# Minibinder replacements against an acyl carrier protein

The target was an acyl carrier protein from Chloroflexota.

Target sequence: MAIYSTPAEVSSEIEALVKEHVSMDVDLSPDTLLEDDLSVDSLERVELGVKLEKKFGISLPDDKIRQSATVGDLIQLVLDAQNASNVH

Starting binder sequence: SSEEEADLLIYKILFRAYVYMEDSDSPEARLIKALFFNFVREYLKKYAKYLAAKKKKKKKKKKQ

Predicted structure:
């Protein structure tokens, strides 16, 4: 459907995927820092980008993933990509 | 560095192929998985300091 999920539903799924990726049982928030709080480095940001693309059926530019500093940045990036690419 | 950025691009291409073919046993999937792991091995040799930091993080991973 053109309307995939509410922002809250997308946020919940992204938080779960990030927790699974970093293998940490920590509460995430939109303000959680990918590098400083979660130790997500450049290689892992590439891995997260690929997993997000597969999970949501979207395409994410590498520079946008690299610019993402927080979990909230990832959420917004996915929401923006879904709105732009609801048909793929 | 630009060399590291190029390596990350190659990693992304191979990791994407690996992720999309992870559940397959076809000869093509086996080749992709082999290419991915060979690149990871060469990458790790090149960036040994980076790997040490990543292994510390992975040791916090829950194991079954």
């Amino acid at each position: 459907m053109a309307i995939y999920s509410t922002p809250a539903e997308v946020s919940s799924e992204i938080e779960a995927l990030v927790k699974e990726h970093v293998s940490m049982d920590v509460d995430l928030s939109p303000d959680t820092l990918l590098e400083d709080d979660l130790s997500v480095d450049s290689l892992e940001r590439v891995e997260l980008g690929v997993k997000l693309e597969k999970k949501f059926g979207i395409s994410l530019p590498d520079d946008k993933i690299r610019q993402s500093a927080t979990v909230g940045d990832l959420i917004q990036l996915v929401l923006d990509a879904q709105n732009a690419s609801n048909v793929h | 560095s630009s060399e590291e950025e190029a390596d990350l691009l190659i990693y992304k291409i191979l990791f994407r192929a690996y992720v999309y073919m992870e559940d397959s046993d076809s000869p093509e999937a086996r080749l992709i998985k082999a290419l991915f792991f060979n690149f990871v091995r060469e990458y790790l040799k090149k960036y040994a300091k980076y790997l040490a930091a990543k292994k510390k993080k992975k040791k916090k991973k829950k194991k079954q």

Every structure and outcome here was a computer prediction, and none was measured in a laboratory.

## Candidate 1: Tyr43Phe

Tyr43 sat in the second helix of the starting binder, which had no reliable pose from which to read contacts. According to the prediction, Tyr43Phe made the binder far better at holding the target, and it became the running best. Phe43 packed against target Leu43. A plain aromatic ring suits a leucine neighbour, but that contact did not explain so large a gain.

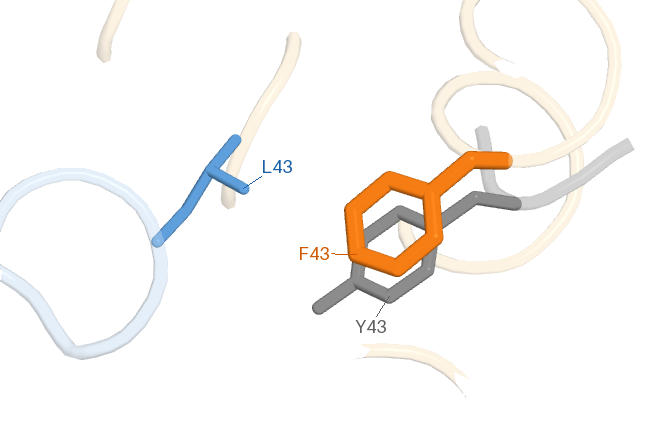
Tyr43Phe beside target Leu43, with the old side chain gray, the new one orange and the target blue. Here and below, any dashes link polar atoms that lie close in one sampled model; some don't hold up in repeat predictions, and the text doesn't count them.

## Candidate 2: Tyr50Arg and Lys57Arg

In the binder's third helix, Tyr50 lay against target Asp41, Ser42 and Leu43. Binder Lys57 touched target Ser39, hydrogen-bonded to its backbone and paired with target Glu44. The variant engaged the target far less strongly in the model than the running best did, and was dropped. Neither arginine kept a stable contact, and the pairing left the cost of each unresolved.

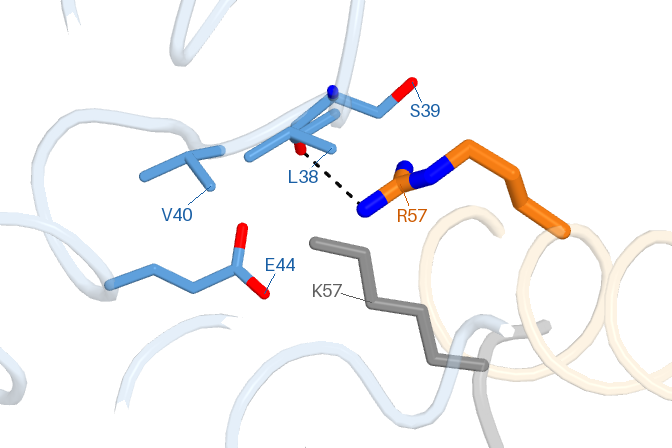
Lys57Arg near target Leu38, Ser39, Val40 and Glu44, with the old binder laid onto the new pose.

## Candidate 3: Tyr50Arg, Ala53Arg and Lys60Arg

Along the same helix, Tyr50 covered target residues 41 to 43, Ala53 grazed target Asp41, and Lys60 had no lasting partner. Predicted binding by this variant trailed far behind that of the running best. No reliable pose emerged. The replacement shared with candidate 2, Tyr50Arg, was a possible cause.

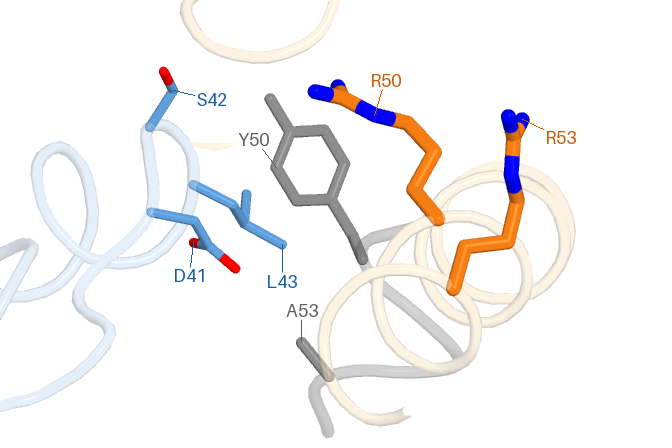
Tyr50Arg and Ala53Arg near target Asp41, Ser42 and Leu43, with the variant laid onto the earlier pose.

## Candidate 4: Leu8Met, Lys59Ala and Lys60Arg

Leu8, in the binder's first helix, rested on target Ser42 and Leu43, while Lys59 and Lys60 in the third made no consistent contact. With these replacements, the binder appeared to bind more tightly in the prediction, and all three were carried forward.

Met8 additionally reached target Val46. Arg60 hydrogen-bonded to the backbone of target Val22 and packed on target Met24, while Ala59 stayed uninvolved. Binder Lys12 gained target Val50, and binder Lys57 moved its backbone bond from target Ser39 to His21. The longer reach of methionine and arginine may have helped, though neither was tested alone.

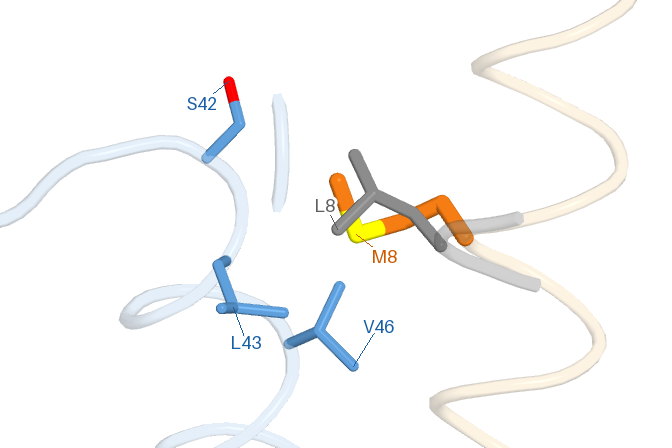
Leu8Met beside target Ser42, Leu43 and Val46.

## Candidate 5: Ala53Arg

Binder Ala53 only brushed target Asp41. The binder bearing Ala53Arg was predicted to stick worse than the running best, and was set aside. Arg53 formed a salt bridge with target Glu44, while binder Lys61 lost target Ser23. The new charge pair did not pay off, perhaps because a long side chain fitted poorly this close to the target.

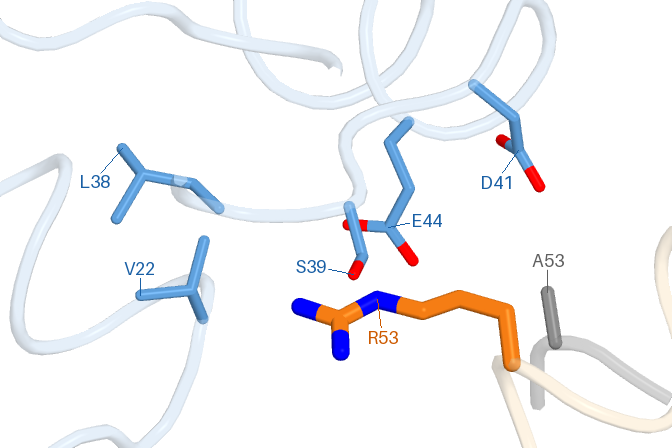
Ala53Arg among target Val22, Leu38, Ser39, Asp41 and Glu44.

## Candidate 6: Tyr50Arg

Binder Tyr50 still lay across target Asp41, Ser42 and Leu43. According to the prediction, Tyr50Arg alone made the binder far worse at holding the target. Arg50 found no stable partner, and the pose shifted. Some contacts formed elsewhere, but binder Met8, Lys54 and Lys57 lost links to target Ser42, Glu47 and His21, respectively. Flexible, charged arginine apparently could not substitute for a flat ring, even near an aspartate.

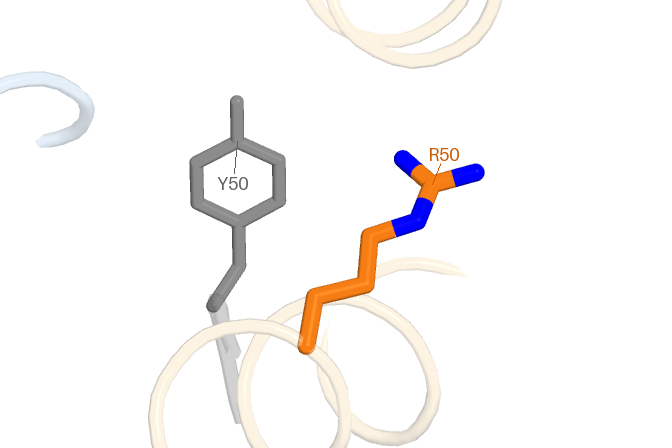
Tyr50Arg with the old binder laid onto the new pose and no target residue near enough to draw.

## Candidate 7: Tyr50Asn

Asparagine took the place of the binder ring covering target residues 41 to 43. The Tyr50Asn variant engaged the target far less strongly in the model than the running best did. Asn50 merely grazed target Asp41, the pose moved, and binder Lys57 and Arg60 lost contacts with target His21, Val22 and Met24. A small, neutral side chain did poorly too, suggesting that the ring's packing surface mattered.

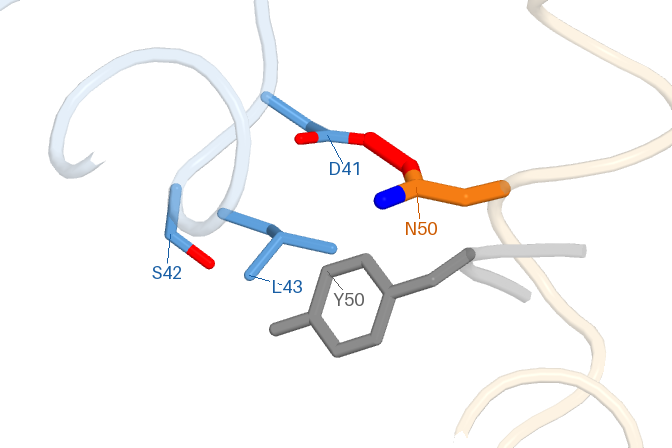
Tyr50Asn beside target Asp41, Ser42 and Leu43.

## Candidate 8: Lys12Asn

Lys12, in the binder's first helix, packed on target Val46, Val50 and Asp62 and formed a salt bridge with that aspartate. Predicted binding by the Lys12Asn variant trailed that of the running best. Asn12 kept target Val46 and hydrogen-bonded to Asp62, but lost Val50 and the charge pairing. Lysine probably served twice, with its carbon chain against the valines and its tip against the acid.

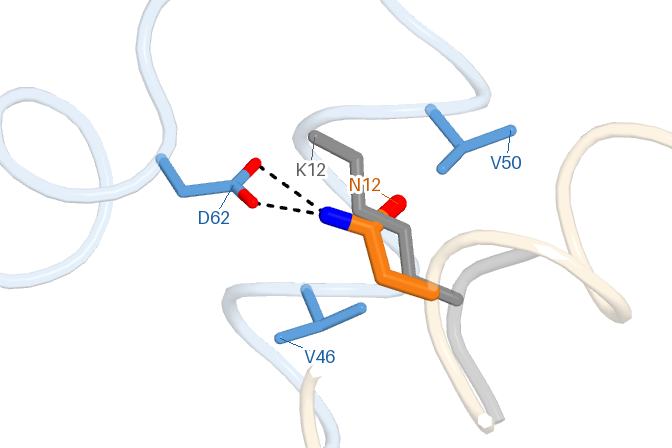
Lys12Asn beside target Val46, Val50 and Asp62.

## Candidate 9: Lys54Ile

Lys54, in the binder's third helix, formed a salt bridge with target Glu47. With Lys54Ile, the binder appeared to bind less tightly in the prediction. Ile54 made no lasting contact, presumably because a short, nonpolar side chain offered the glutamate nothing.

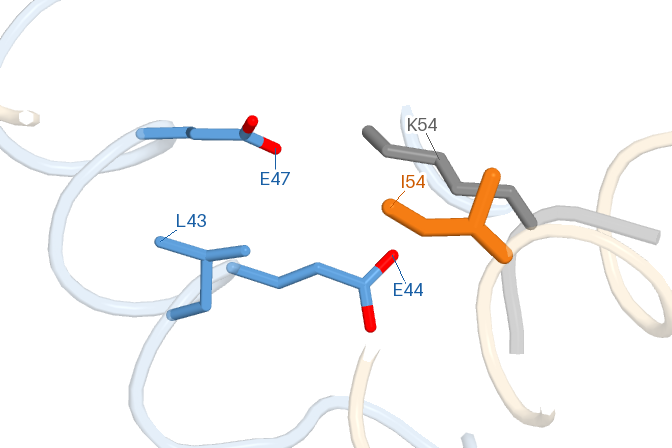
Lys54Ile near target Leu43, Glu44 and Glu47.

## Candidate 10: Met8Tyr

Binder Met8 nestled against target Ser42, Leu43 and Val46. The binder bearing Met8Tyr was predicted to stick far worse than the running best. Tyr8 hydrogen-bonded to target Ser42 and touched Arg66, but left Leu43 and Val46. Binder Tyr50, Lys57 and Arg60 also lost contacts. The rigid ring seemed too bulky for a site that had accepted leucine and methionine.

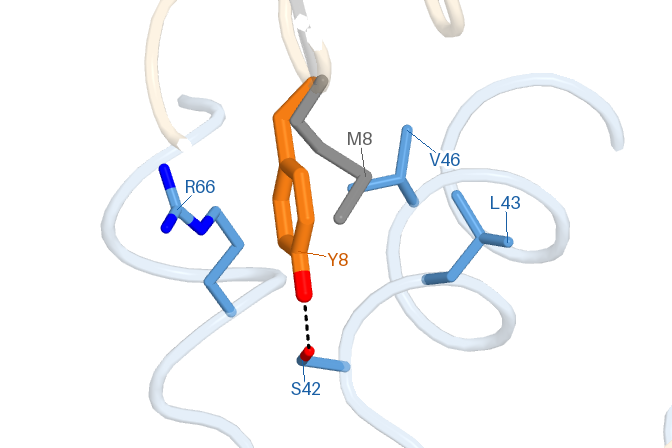
Met8Tyr among target Ser42, Leu43, Val46 and Arg66.

## Candidate 11: Val40Gln and Lys57Arg

Val40, in the binder's second helix, had no regular partner. Binder Lys57 bonded to the backbone of target His21 and paired with target Glu44. According to the prediction, these replacements made the binder better at holding the target, and both entered the running best.

Gln40 only skimmed target Glu47. Arg57 hydrogen-bonded to target His21, packed on His21 and Val22, and bridged Glu44 and Glu47, despite the nearby positive charge of target Lys51. Binder Tyr50 now hydrogen-bonded to target Ser42, though it and Met8 stopped packing there. Arginine's broad charged group plausibly suited the two glutamates, but its share of the gain was not isolated.

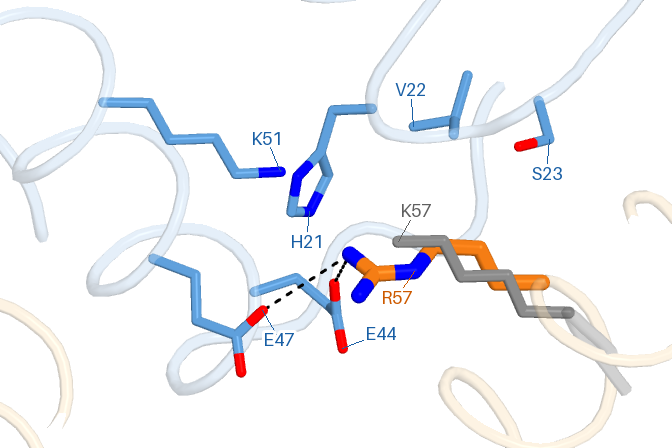
Lys57Arg among target His21, Val22, Ser23, Glu44, Glu47 and Lys51.

## Candidate 12: Tyr50His

Binder Tyr50 now packed on target Asp41 and Leu43 and hydrogen-bonded to Ser42. The Tyr50His variant engaged the target less strongly in the model than the running best did. His50 retained target Leu43 and bonded to Asp41 instead of Ser42. Its smaller ring may have preserved part of tyrosine's role, since the penalty was milder than with arginine or asparagine.

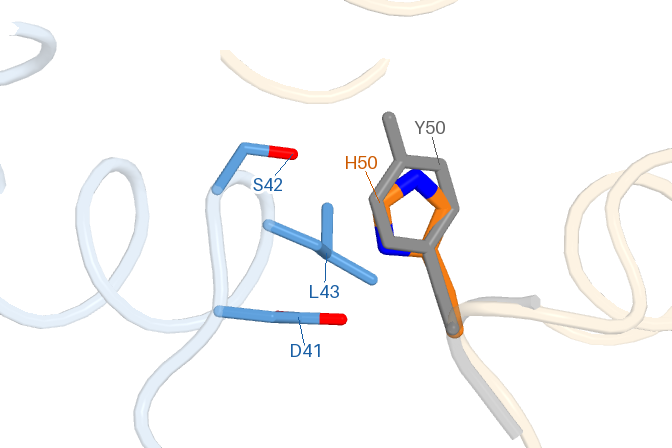
Tyr50His beside target Asp41, Ser42 and Leu43.

## Candidate 13: Phe15Leu

Phe15, in the binder's first helix, lay on target Glu47, Val50 and Lys51. Predicted binding by the Phe15Leu variant fell short of that of the running best. Leu15 kept only the first two partners. Binder Tyr20 lost target Lys54, and binder Arg57 turned from target His21 to the backbone of Leu38 and Ser39. An aromatic ring probably filled this site more fully.

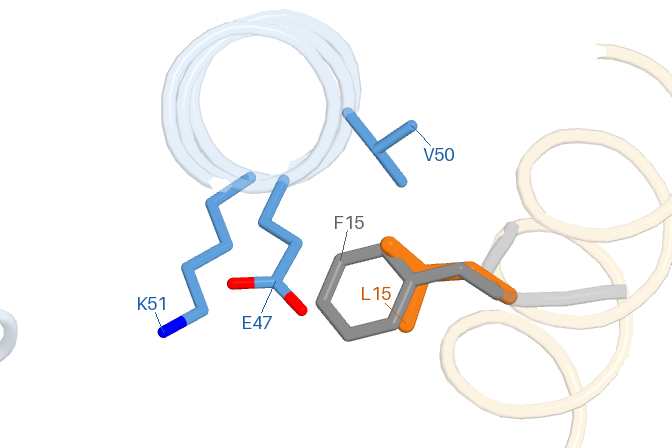
Phe15Leu beside target Glu47, Val50 and Lys51.

## Candidate 14: Phe37Asn, Tyr50Arg and Ala53Arg

Phe37, in the binder's second helix, had no stable target contact. Tyr50 held target residues 41 to 43, and Ala53 now packed on target Glu44. With these replacements, the binder appeared to bind far less tightly in the prediction.

Asn37 and Arg50 had no lasting partners, and Arg53 just grazed target Asp41. The pose shifted, separating binder Met8 from target Val46 and binder Lys54 from target Glu44 and Glu47. Each arginine had already been harmful alone, so little could be learned about Asn37.

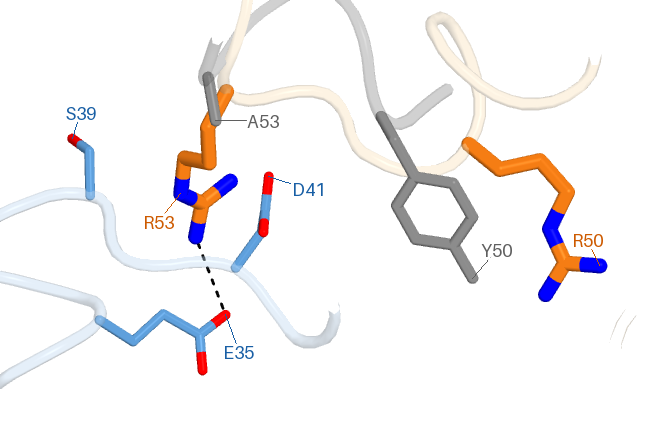
Tyr50Arg and Ala53Arg near target Glu35, Ser39 and Asp41, with the old binder laid onto the new pose.

## Candidate 15: Phe15Tyr, Phe43Tyr and Arg60Lys

Binder Phe15 covered target Glu47, Val50 and Lys51, and Phe43 touched target Leu43. Binder Arg60 bonded to the backbone of target Val22 and packed on Ser23 and Met24. The binder bearing these replacements was predicted to stick about as well as the running best, which stayed in place.

Tyr15 kept target Glu47 and Val50, Tyr43 kept Leu43, and Lys60 touched only Ser23. Binder Arg57 traded target His21 and Glu47 for backbone bonds to Leu38 and Ser39. These conservative changes seemed tolerable together, so the large gain in candidate 1 may have depended on the surrounding sequence.

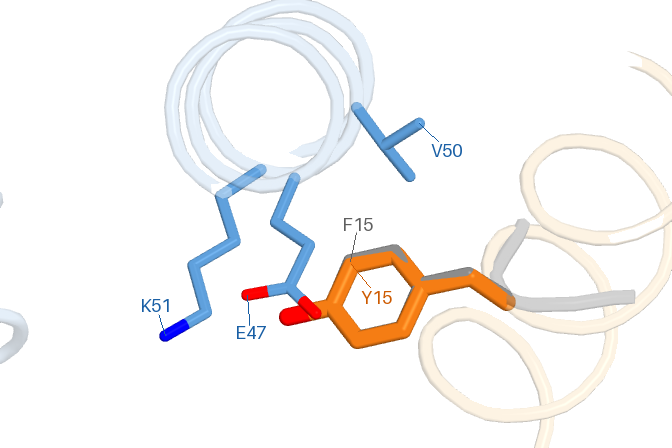
Phe15Tyr beside target Glu47, Val50 and Lys51.

## Candidate 16: Tyr11Leu, Phe15Thr and Lys49Pro

In the binder's first helix, Tyr11 packed on target Leu43 and Glu47 and hydrogen-bonded to the latter, while Phe15 covered Glu47, Val50 and Lys51. Lys49, in the third helix, brushed target Asp41. According to the prediction, this combination made the binder far worse at holding the target. It had no dependable pose. Losing two rings could have been responsible, as could a helix-disrupting proline next to binder Tyr50.

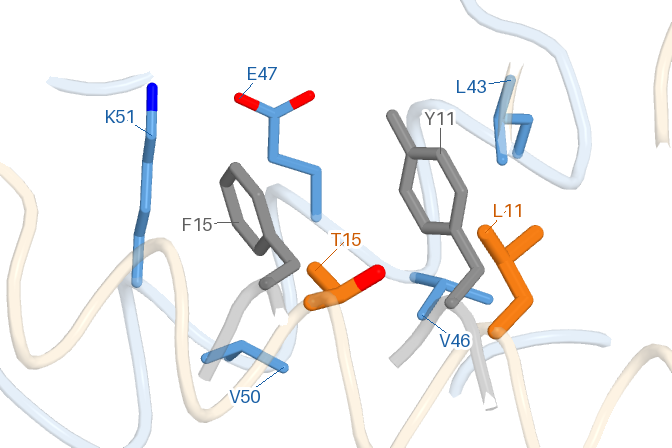
Phe15Thr and Tyr11Leu near target Leu43, Val46, Glu47, Val50 and Lys51.

## Candidate 17: Lys12Tyr and Phe15Asp

Binder Lys12 spanned target Val46, Val50 and Asp62, one helical turn from Phe15 on target Glu47, Val50 and Lys51. The variant engaged the target far less strongly in the model than the running best did, and gave no trustworthy pose. Tyrosine could not supply the salt bridge to target Asp62, and aspartate may have been repelled by target Glu47, but the effects were not separated.

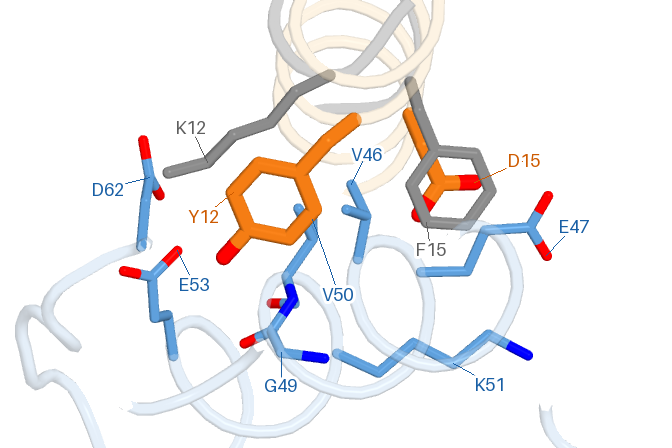
Phe15Asp and Lys12Tyr near target Val46, Glu47, Val50, Lys51 and Asp62, with the variant laid onto the earlier pose.

## Candidate 18: Tyr11His and Gln64Met

Binder Tyr11 lay on target Leu43 and bonded to Glu47, while Gln64, at the binder's tail, grazed target Ser23. Predicted binding by this variant trailed that of the running best. His11 kept the packing without the hydrogen bond, and Met64 settled against target Ser23. Binder Arg57 also lost its salt bridge to target Glu47. Weaker engagement of that glutamate was a plausible cause, though neither replacement was tested alone.

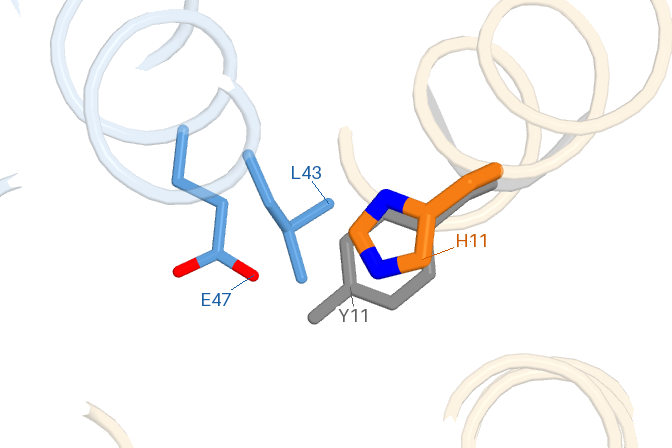
Tyr11His beside target Leu43 and Glu47.

## The final design and what the target favored

Candidate 11 was the best overall, with a confidently modelled interface and far better predicted binding than the start. It carried Leu8Met, Val40Gln, Tyr43Phe, Lys57Arg, Lys59Ala and Lys60Arg.

Final binder sequence: SSEEEADMLIYKILFRAYVYMEDSDSPEARLIKALFFNFQREFLKKYAKYLAAKKKRKARKKKQ

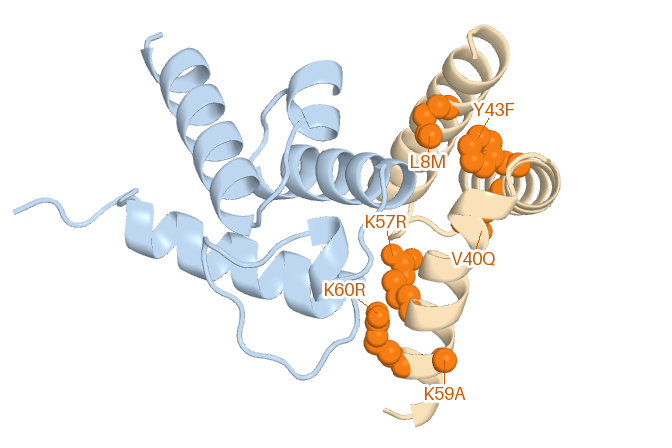
The final complex, with the target pale blue, the binder pale orange and the side chains that differ from the start as orange spheres.

The predictions favored nonpolar packing along target Leu43, Val46 and Val50. On the binder, that meant tyrosine at 50, an aromatic ring at 15, a flexible nonpolar chain at 8 and, less certainly, tyrosine at 11 and phenylalanine at 43.

Around this patch, they favored long, positive binder side chains: Lys12 toward target Asp62, and Lys54 and Arg57 toward target Glu44 and Glu47. Binder Arg60 reached the backbone of target Val22, although lysine was tolerated there in combination. Binder Arg16 paired with target Glu53, and binder Val19 and Tyr20 met target Lys54, but these positions were never varied.

The predictions disfavored arginine or smaller polar residues at binder position 50, tyrosine at 8, leucine at 15, arginine in place of the small Ala53, and removal of the charge at 12 or 54. Positive charge was favored where it could reach an acidic partner while leaving the aromatic packing intact.